The target is an FeS cluster biogenesis domain-containing protein from Erysipelotrichaceae.

Target sequence: MELIIAKDALSKMKKLLPMQHDFLLHLDDGQGIDFHEHVSCSVNLHFRLLEVKDHHMHPAYDVRIESTIGPVYVKSYSVMYLDPINYIRLGGYGEFQLAGKYAGNIDANLSVTLYE

Starting antibody Fv, numbered sequentially along each chain: VH: EVQLQESGPSLVKPSQTLSLTCSVTGDSFIYDRWSWIRKFPGNKLEYMGYIVYNGGTEYHPSLKSRISITRDTSKNQYYLQLNSVTTEDTATYYCARTPASYWGQGTSVTVSS VL: DIVLTQSPATLSVTPGDSVSLSCRASQSAFVEIHWYQQKSHESPRLLIKYASQLASGIPSRFSGSGSGTDFTLSINSVETEDFGMYFCQQVGDEPFTFGGGTKLEIK

Modelled complex:
Amino acid sequence: MELIIAKDALSKMKKLLPMQHDFLLHLDDGQGIDFHEHVSCSVNLHFRLLEVKDHHMHPAYDVRIESTIGPVYVKSYSVMYLDPINYIRLGGYGEFQLAGKYAGNIDANLSVTLYE
Amino acid sequence: EVQLQESGPSLVKPSQTLSLTCSVTGDSFIYDRWSWIRKFPGNKLEYMGYIVYNGGTEYHPSLKSRISITRDTSKNQYYLQLNSVTTEDTATYYCARTPASYWGQGTSVTVSS
Amino acid sequence: DIVLTQSPATLSVTPGDSVSLSCRASQSAFVEIHWYQQKSHESPRLLIKYASQLASGIPSRFSGSGSGTDFTLSINSVETEDFGMYFCQQVGDEPFTFGGGTKLEIK
């Protein structure tokens, strides 16, 4: 499974993140890291790309995927919502989007944050 | 550790179908591309195509009319079928799992009368 | 199709020399370039993924650089086991394509 980060998306990501530690692609499904957001009524999946100090901080992120920024870790359950080949790109308003080769847009408003 | 091994005939007649099997052993990450790649005489490599775990396939456009890549998850095998072969299909055929880059040893196939 | 042009076609060196192998793409592949080594009677071996990421188990004397259309594989202090063929592959656009290869041989 792969995650390809487009050149313009990577440039924006480098302005927002230190790019020095590990990365998680987190699905907001109530498992793993808890963000305490009340978004359970959304019909759309919400993903976060997180920079974390160490991907071992939570045992749920046990699946490694290859990417243009090195390894990215995901929860085993979230794999069913991803494609074999996935993209992070910028939309028309400069927002991050997560897309799949076969599924099209997976998350039209991907969050990209440092997790402290 | 993941290991891949190609098997099939070493000699095929023109106009026949070339059928190869890739047997996969070890703990494998099924979410990668399961590819067929061939090396012609003269060291030219061609990426023939791949299959992914959801059944999606991509084929080289020059082969699209005569290639089929399929998978049997119960046997941990995937297959190449190349129809209507000519002498120009003489090559060493590799199965490979990418991007993690596990390759079989390769199997030499000659297409000759 | 993205055409990859590798140069030189053959590079003759003495063990201990440092070398650079070139791969140029006919259009941008960004960083979606992989490098492989293939020795006689062996399967290809991944050295570098996504232009610059060292593959698992590959000695640190190997390194990759480049983005867009110009890519380089570097070998710092060539060892006798390094002689063989080197191929670049682009995975930025389908169909995926390989370069014609560079033969690294003993001088």

All structures and binding effects described here come from computation rather than measurement.

## Candidate 1: VL F96Y

VL F96, in CDR-L3, has no steady contact with the target. With tyrosine in its place, the design is a better predicted binder and becomes the running best. Y96 only grazes target I85, while VH Y50 loses its packing on I85 and VH Y31 its backbone hydrogen bond to target M1. These contacts do not explain the gain.

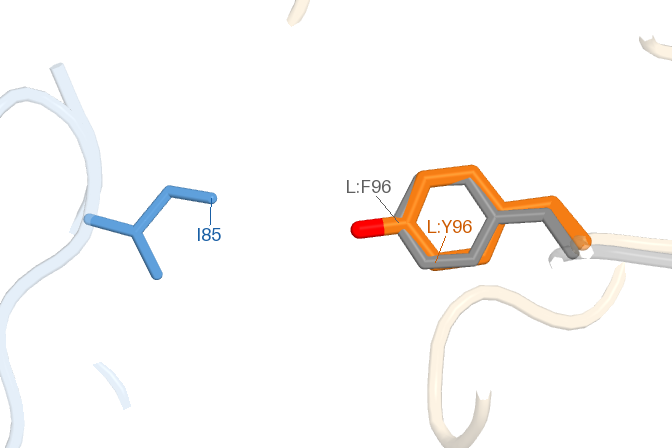
VL F96Y beside target I85, with the old side chain gray, the new one orange and target residues blue. Here and below, any dashes link polar atoms that lie close in one sampled model; the discussion ignores those that don't recur across predictions.

## Candidate 2: VH R33Y

VH R33, in CDR-H1, forms a salt bridge with target E2 and packs against target I85. The tyrosine variant comes out far behind in the prediction. It cannot be placed confidently on the target, plausibly because a neutral ring cannot replace arginine's charge pairing.

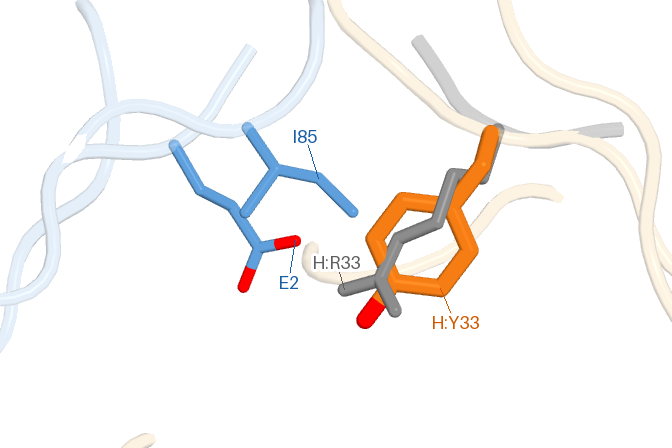
VH R33Y, laid onto the earlier design's pose, with target E2 and I85.

## Candidate 3: VH Y31N

The ring of VH Y31, in CDR-H1, rests on target M1 and V79. Asparagine here makes a poorer predicted binder. N31 touches target M1 and P84 and hydrogen-bonds to the V79 backbone, but VH F29 loses target M1 and V63. A small amide probably covers this nonpolar patch less well.

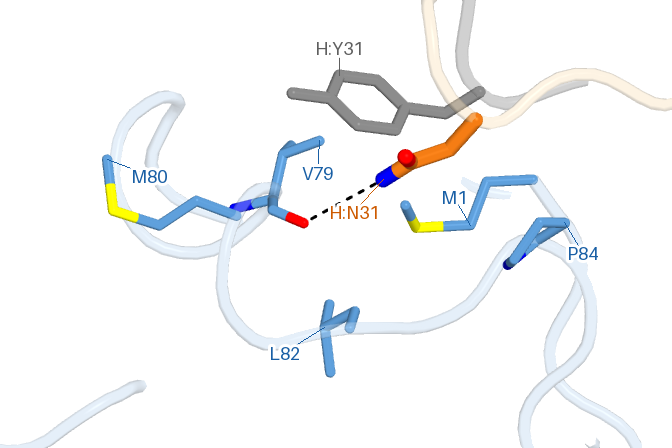
VH Y31N with target M1, V79, M80, L82 and P84.

## Candidate 4: VH Y50D/VL F30Y

VH Y50, in CDR-H2, hydrogen-bonds to target K101, and VL F30, in CDR-L1, lies against target K7. The prediction puts the double substitution far behind, with no reliable pose. Aspartate could in principle pair with lysine, but it is much shorter than tyrosine. Either substitution, or both, may be responsible.

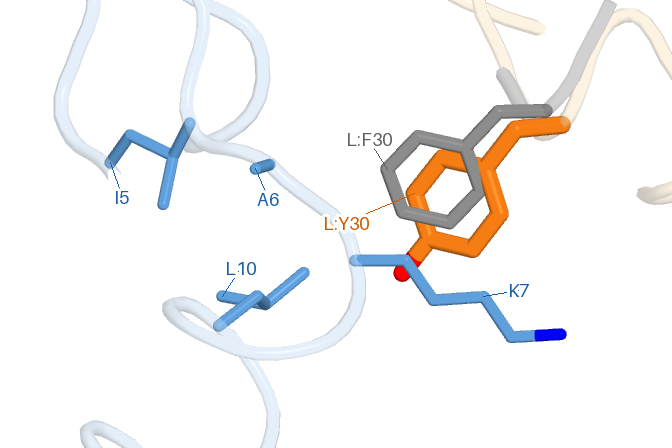
VL F30Y, laid onto the earlier design's pose, with target I5, A6, K7 and L10.

## Candidate 5: VH G56I

VH G56, in CDR-H2, makes only glancing contact with target Y102. Isoleucine comes out ahead in the prediction and joins VL Y96 in the running best. I56 packs against Y102, and VH Y50 gains a hydrogen bond to the same residue. The added side chain likely buries aromatic surface that glycine leaves uncovered.

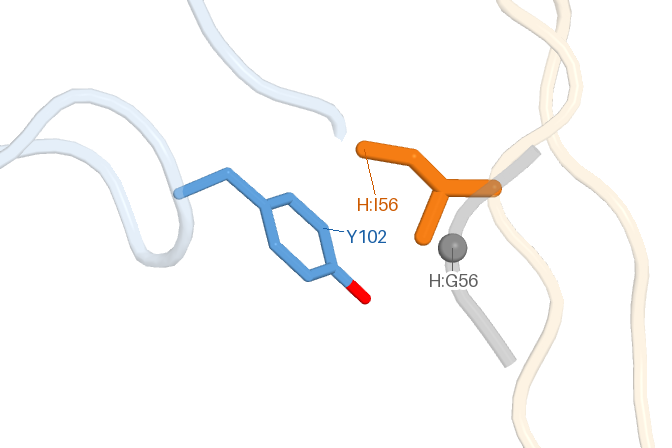
VH G56I beside target Y102.

## Candidate 6: VH V52I

Nearby in CDR-H2, VH V52 sits against target P84. Lengthening it to isoleucine gives a better predicted binder, and the substitution is kept. I52 reaches both P84 and target Y102, suggesting that the extra carbon fills space between them. The gain comes even though VH P99 loses contact with target E2 and VL E32 now lies near that like charge.

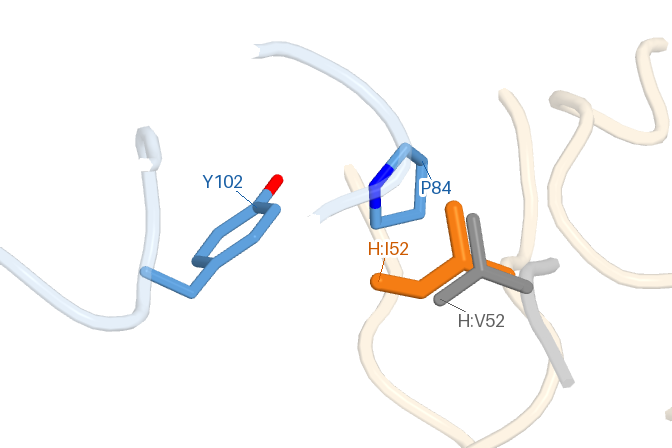
VH V52I with target P84 and Y102.

## Candidate 7: VH R33Y/VL I33L

VH R33 still pairs with target E2 and touches I85, whereas VL I33, in CDR-L1, has no lasting target contact. Together the substitutions yield a much poorer predicted binder. Y33 packs on target P84 instead, and L33 stays out of contact. Given candidate 2, the missing arginine is the likely cause.

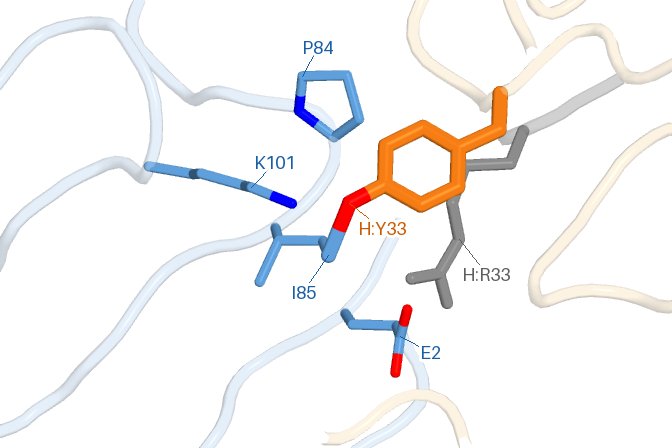
VH R33Y with target E2, P84, I85 and K101.

## Candidate 8: VL F30L

VL F30 leans on K7, in a target helix. In the prediction, leucine comes out behind the running best. L30 makes no steady contact, and VL Y50 loses its packing on target I4. The longer, flat phenyl group seems better able to reach the lysine's hydrocarbon stem.

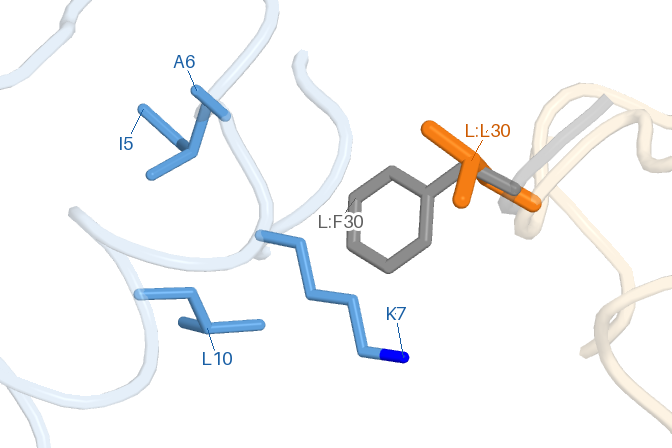
VL F30L with target I5, A6, K7 and L10.

## Candidate 9: VH D32N/VL I33L

VH D32, in CDR-H1, hydrogen-bonds to the backbone of target M1, while VL I33 makes no steady contact. This pair is a poorer predicted binder. N32 keeps the bond and L33 gains nothing, but VH F29 loses target M1 and V63, and VH E58 its hydrogen bond to target Y102. This candidate alone cannot separate the two substitutions.

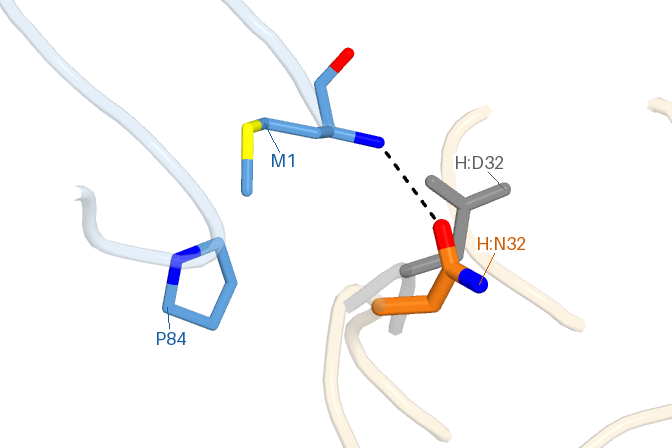
VH D32N with target M1 and P84.

## Candidate 10: VH R33Y

Tyrosine alone again replaces the VH arginine that contacts target E2 and I85, now with I52 and I56 present. The design falls far behind in the prediction and has no dependable pose. The added CDR-H2 packing apparently cannot make up for the salt bridge.

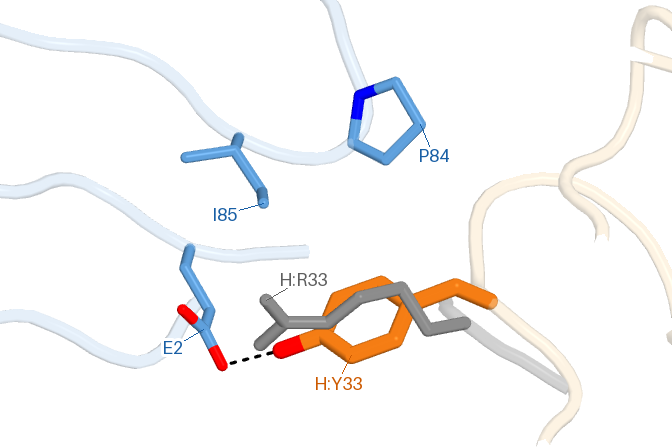
VH R33Y with target E2, P84 and I85.

## Candidate 11: VH D32N

Here VH D32, the partner of the target M1 backbone, changes by itself. The result is a poorer predicted binder. N32 retains that hydrogen bond, though VH E58 loses its bond to target Y102. Charge may be what matters: M1 begins the modelled chain, and a free amino terminus would favor a carboxylate over an amide.

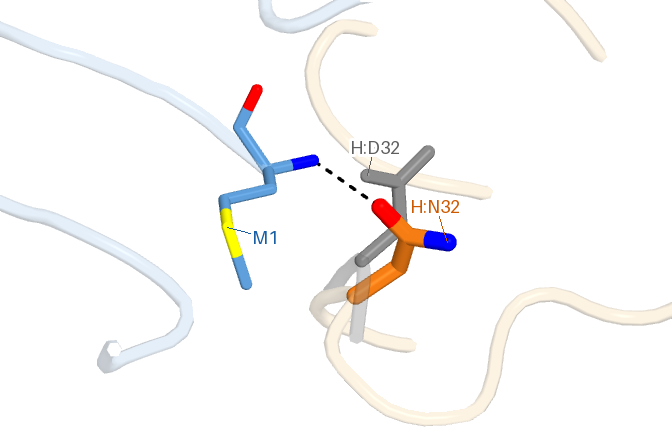
VH D32N beside target M1.

## Candidate 12: VH Y50R

In the running best, VH Y50 hydrogen-bonds to target Y102. Arginine leaves the design far behind in the prediction, without a trustworthy pose. The site may need tyrosine's shape and hydroxyl, and a positive charge could also be unwelcome near target K101.

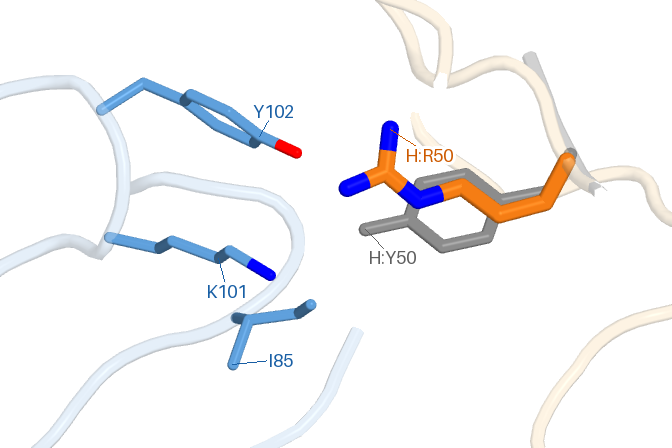
VH Y50R, laid onto the earlier design's pose, with target I85, K101 and Y102.

## Candidate 13: VH Y31W/Y50E

VH Y31 covers target M1 and V79, and VH Y50 bonds to target Y102. Replacing both produces a far poorer predicted binder. W31 keeps only V79, and E50 finds no steady partner. VH D32 also loses its bond to M1, and VH I52 its packing on Y102. Neither substitution is isolated, but acidic, basic and now longer acidic replacements of Y50 have all accompanied large predicted losses.

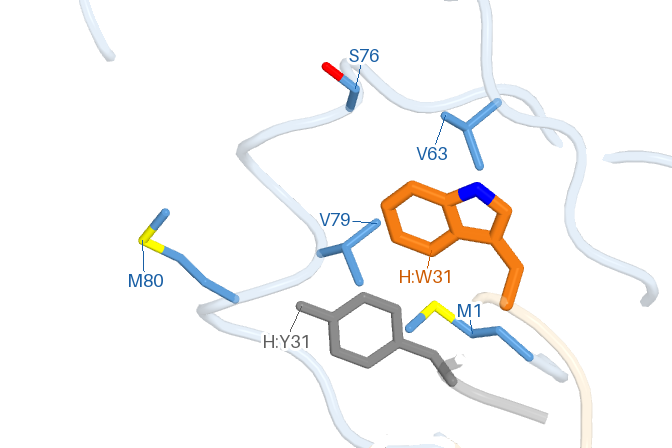
VH Y31W with target M1, V63, S76, V79 and M80.

## Candidate 14: VH I56W

VH I56 lies against the ring of target Y102. Tryptophan comes out behind in the prediction. W56 still packs on Y102, so the contacts offer no clear explanation. With glycine also poorer, the position may suit a medium-sized nonpolar side chain.

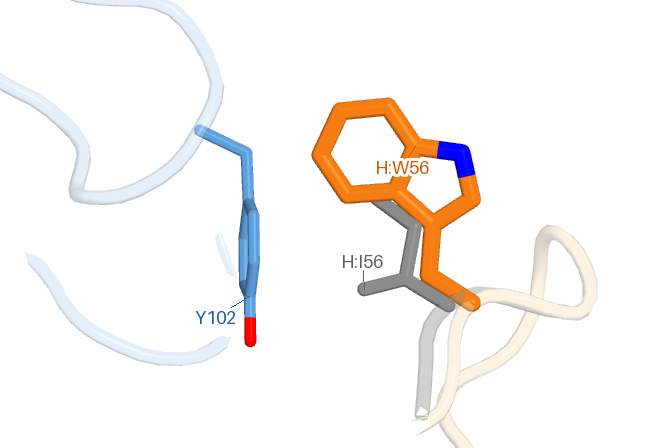
VH I56W beside target Y102.

## Candidate 15: VH E58L

VH E58, in CDR-H2, hydrogen-bonds to target Y102. The leucine variant is about level in the prediction, and the running best keeps glutamate. L58 merely brushes Y102, which suggests that this bond adds little, perhaps because water serves glutamate equally well.

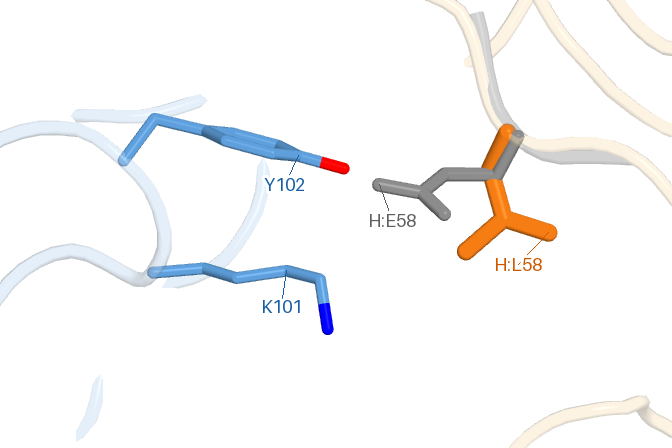
VH E58L with target K101 and Y102.

## Candidate 16: VH Y31F

This substitution removes only the hydroxyl from VH Y31, whose ring contacts target M1 and V79. Phenylalanine makes a poorer predicted binder. F31 keeps the same packing partners, so the contacts leave the loss unexplained. Together with candidate 3, it suggests that both ring and hydroxyl count.

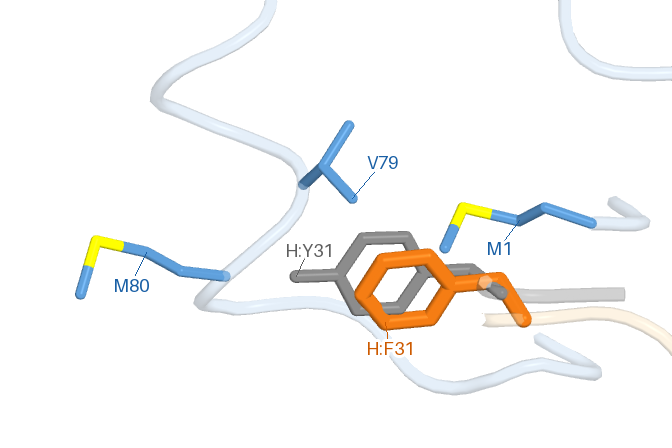
VH Y31F with target M1, V79 and M80.

## Candidate 17: VH S28T/VL E32L

VH S28, in CDR-H1, has no steady target contact. VL E32, in CDR-L1, packs on target I4 but sits near the similarly charged target E2. The pair comes out ahead in the prediction, and both enter the running best. L32 keeps the I4 contact, although VL Y50 loses its own, and T28 remains out of contact. Relief of charge repulsion is a plausible reason, but neither substitution is tested alone.

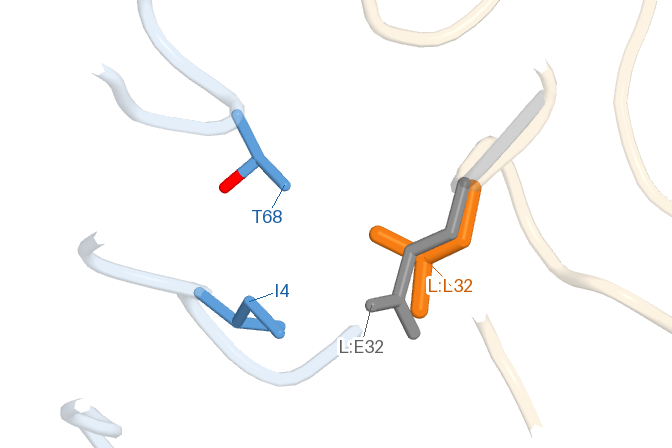
VL E32L with target I4 and T68.

## Candidate 18: VH D32N

Asparagine again replaces VH D32 at the target M1 backbone, this time in the design carrying VH T28 and VL L32. It is a poorer predicted binder. The hydrogen bond survives, but VH F29, Y53 and E58 lose contacts with target M1, P84 and Y102, respectively. As before, the carboxylate seems to supply something the amide cannot.

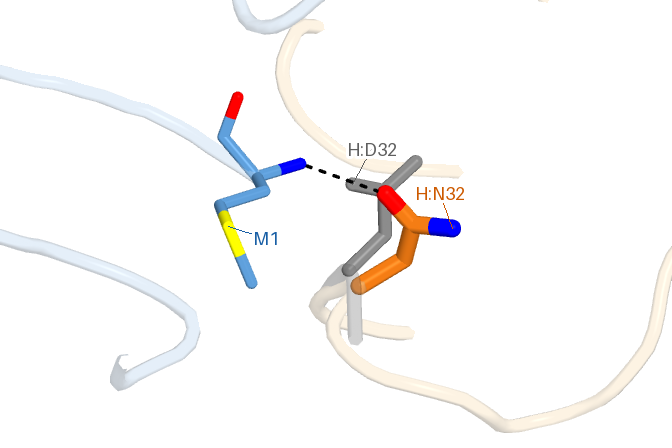
VH D32N beside target M1.

## What the predictions favor

The overall best is candidate 17, which carries VH S28T/V52I/G56I and VL E32L/F96Y. It is a far better predicted binder than the starting design, with a confidently modelled interface.

Final sequence: VH: EVQLQESGPSLVKPSQTLSLTCSVTGDTFIYDRWSWIRKFPGNKLEYMGYIIYNGITEYHPSLKSRISITRDTSKNQYYLQLNSVTTEDTATYYCARTPASYWGQGTSVTVSS VL: DIVLTQSPATLSVTPGDSVSLSCRASQSAFVLIHWYQQKSHESPRLLIKYASQLASGIPSRFSGSGSGTDFTLSINSVETEDFGMYFCQQVGDEPYTFGGGTKLEIK

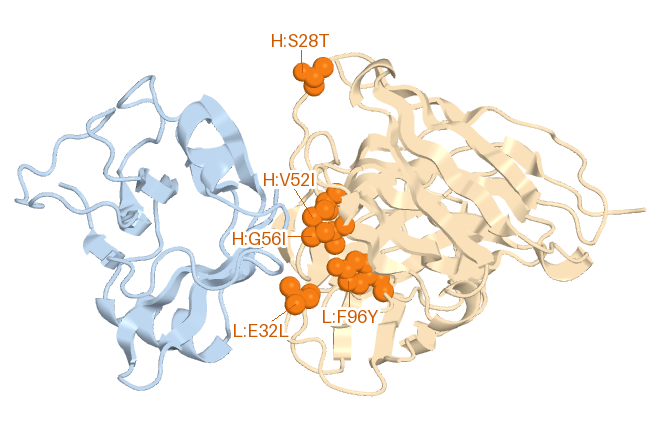
The final complex, with the target pale blue, the binder pale orange and side chains that differ from the start as orange spheres.

At the target's amino terminus, the predictions favor arginine at VH 33 to pair with E2, aspartate at VH 32 for the M1 backbone, and tyrosine at VH 31 over M1 and V79. Around target P84, K101 and Y102, they favor isoleucines at VH 52 and 56 and tyrosine at VH 50, while VH 58 tolerates leucine.

On the VL side, they favor phenylalanine at 30 against target K7, tyrosine at 96 for unclear reasons and, tentatively, leucine at 32 against target I4. VL Y50 and Q53 contact the target's S67–T68 loop, and VL K49 and E94 form salt bridges with target E66 and K101, but none of these is varied.

The predictions weigh most heavily against trading VH R33 for tyrosine or putting a charge at VH 50. They also disfavor neutralizing VH D32, oversizing VH 56, shrinking VL F30 and replacing VH Y31, even with a close chemical relative.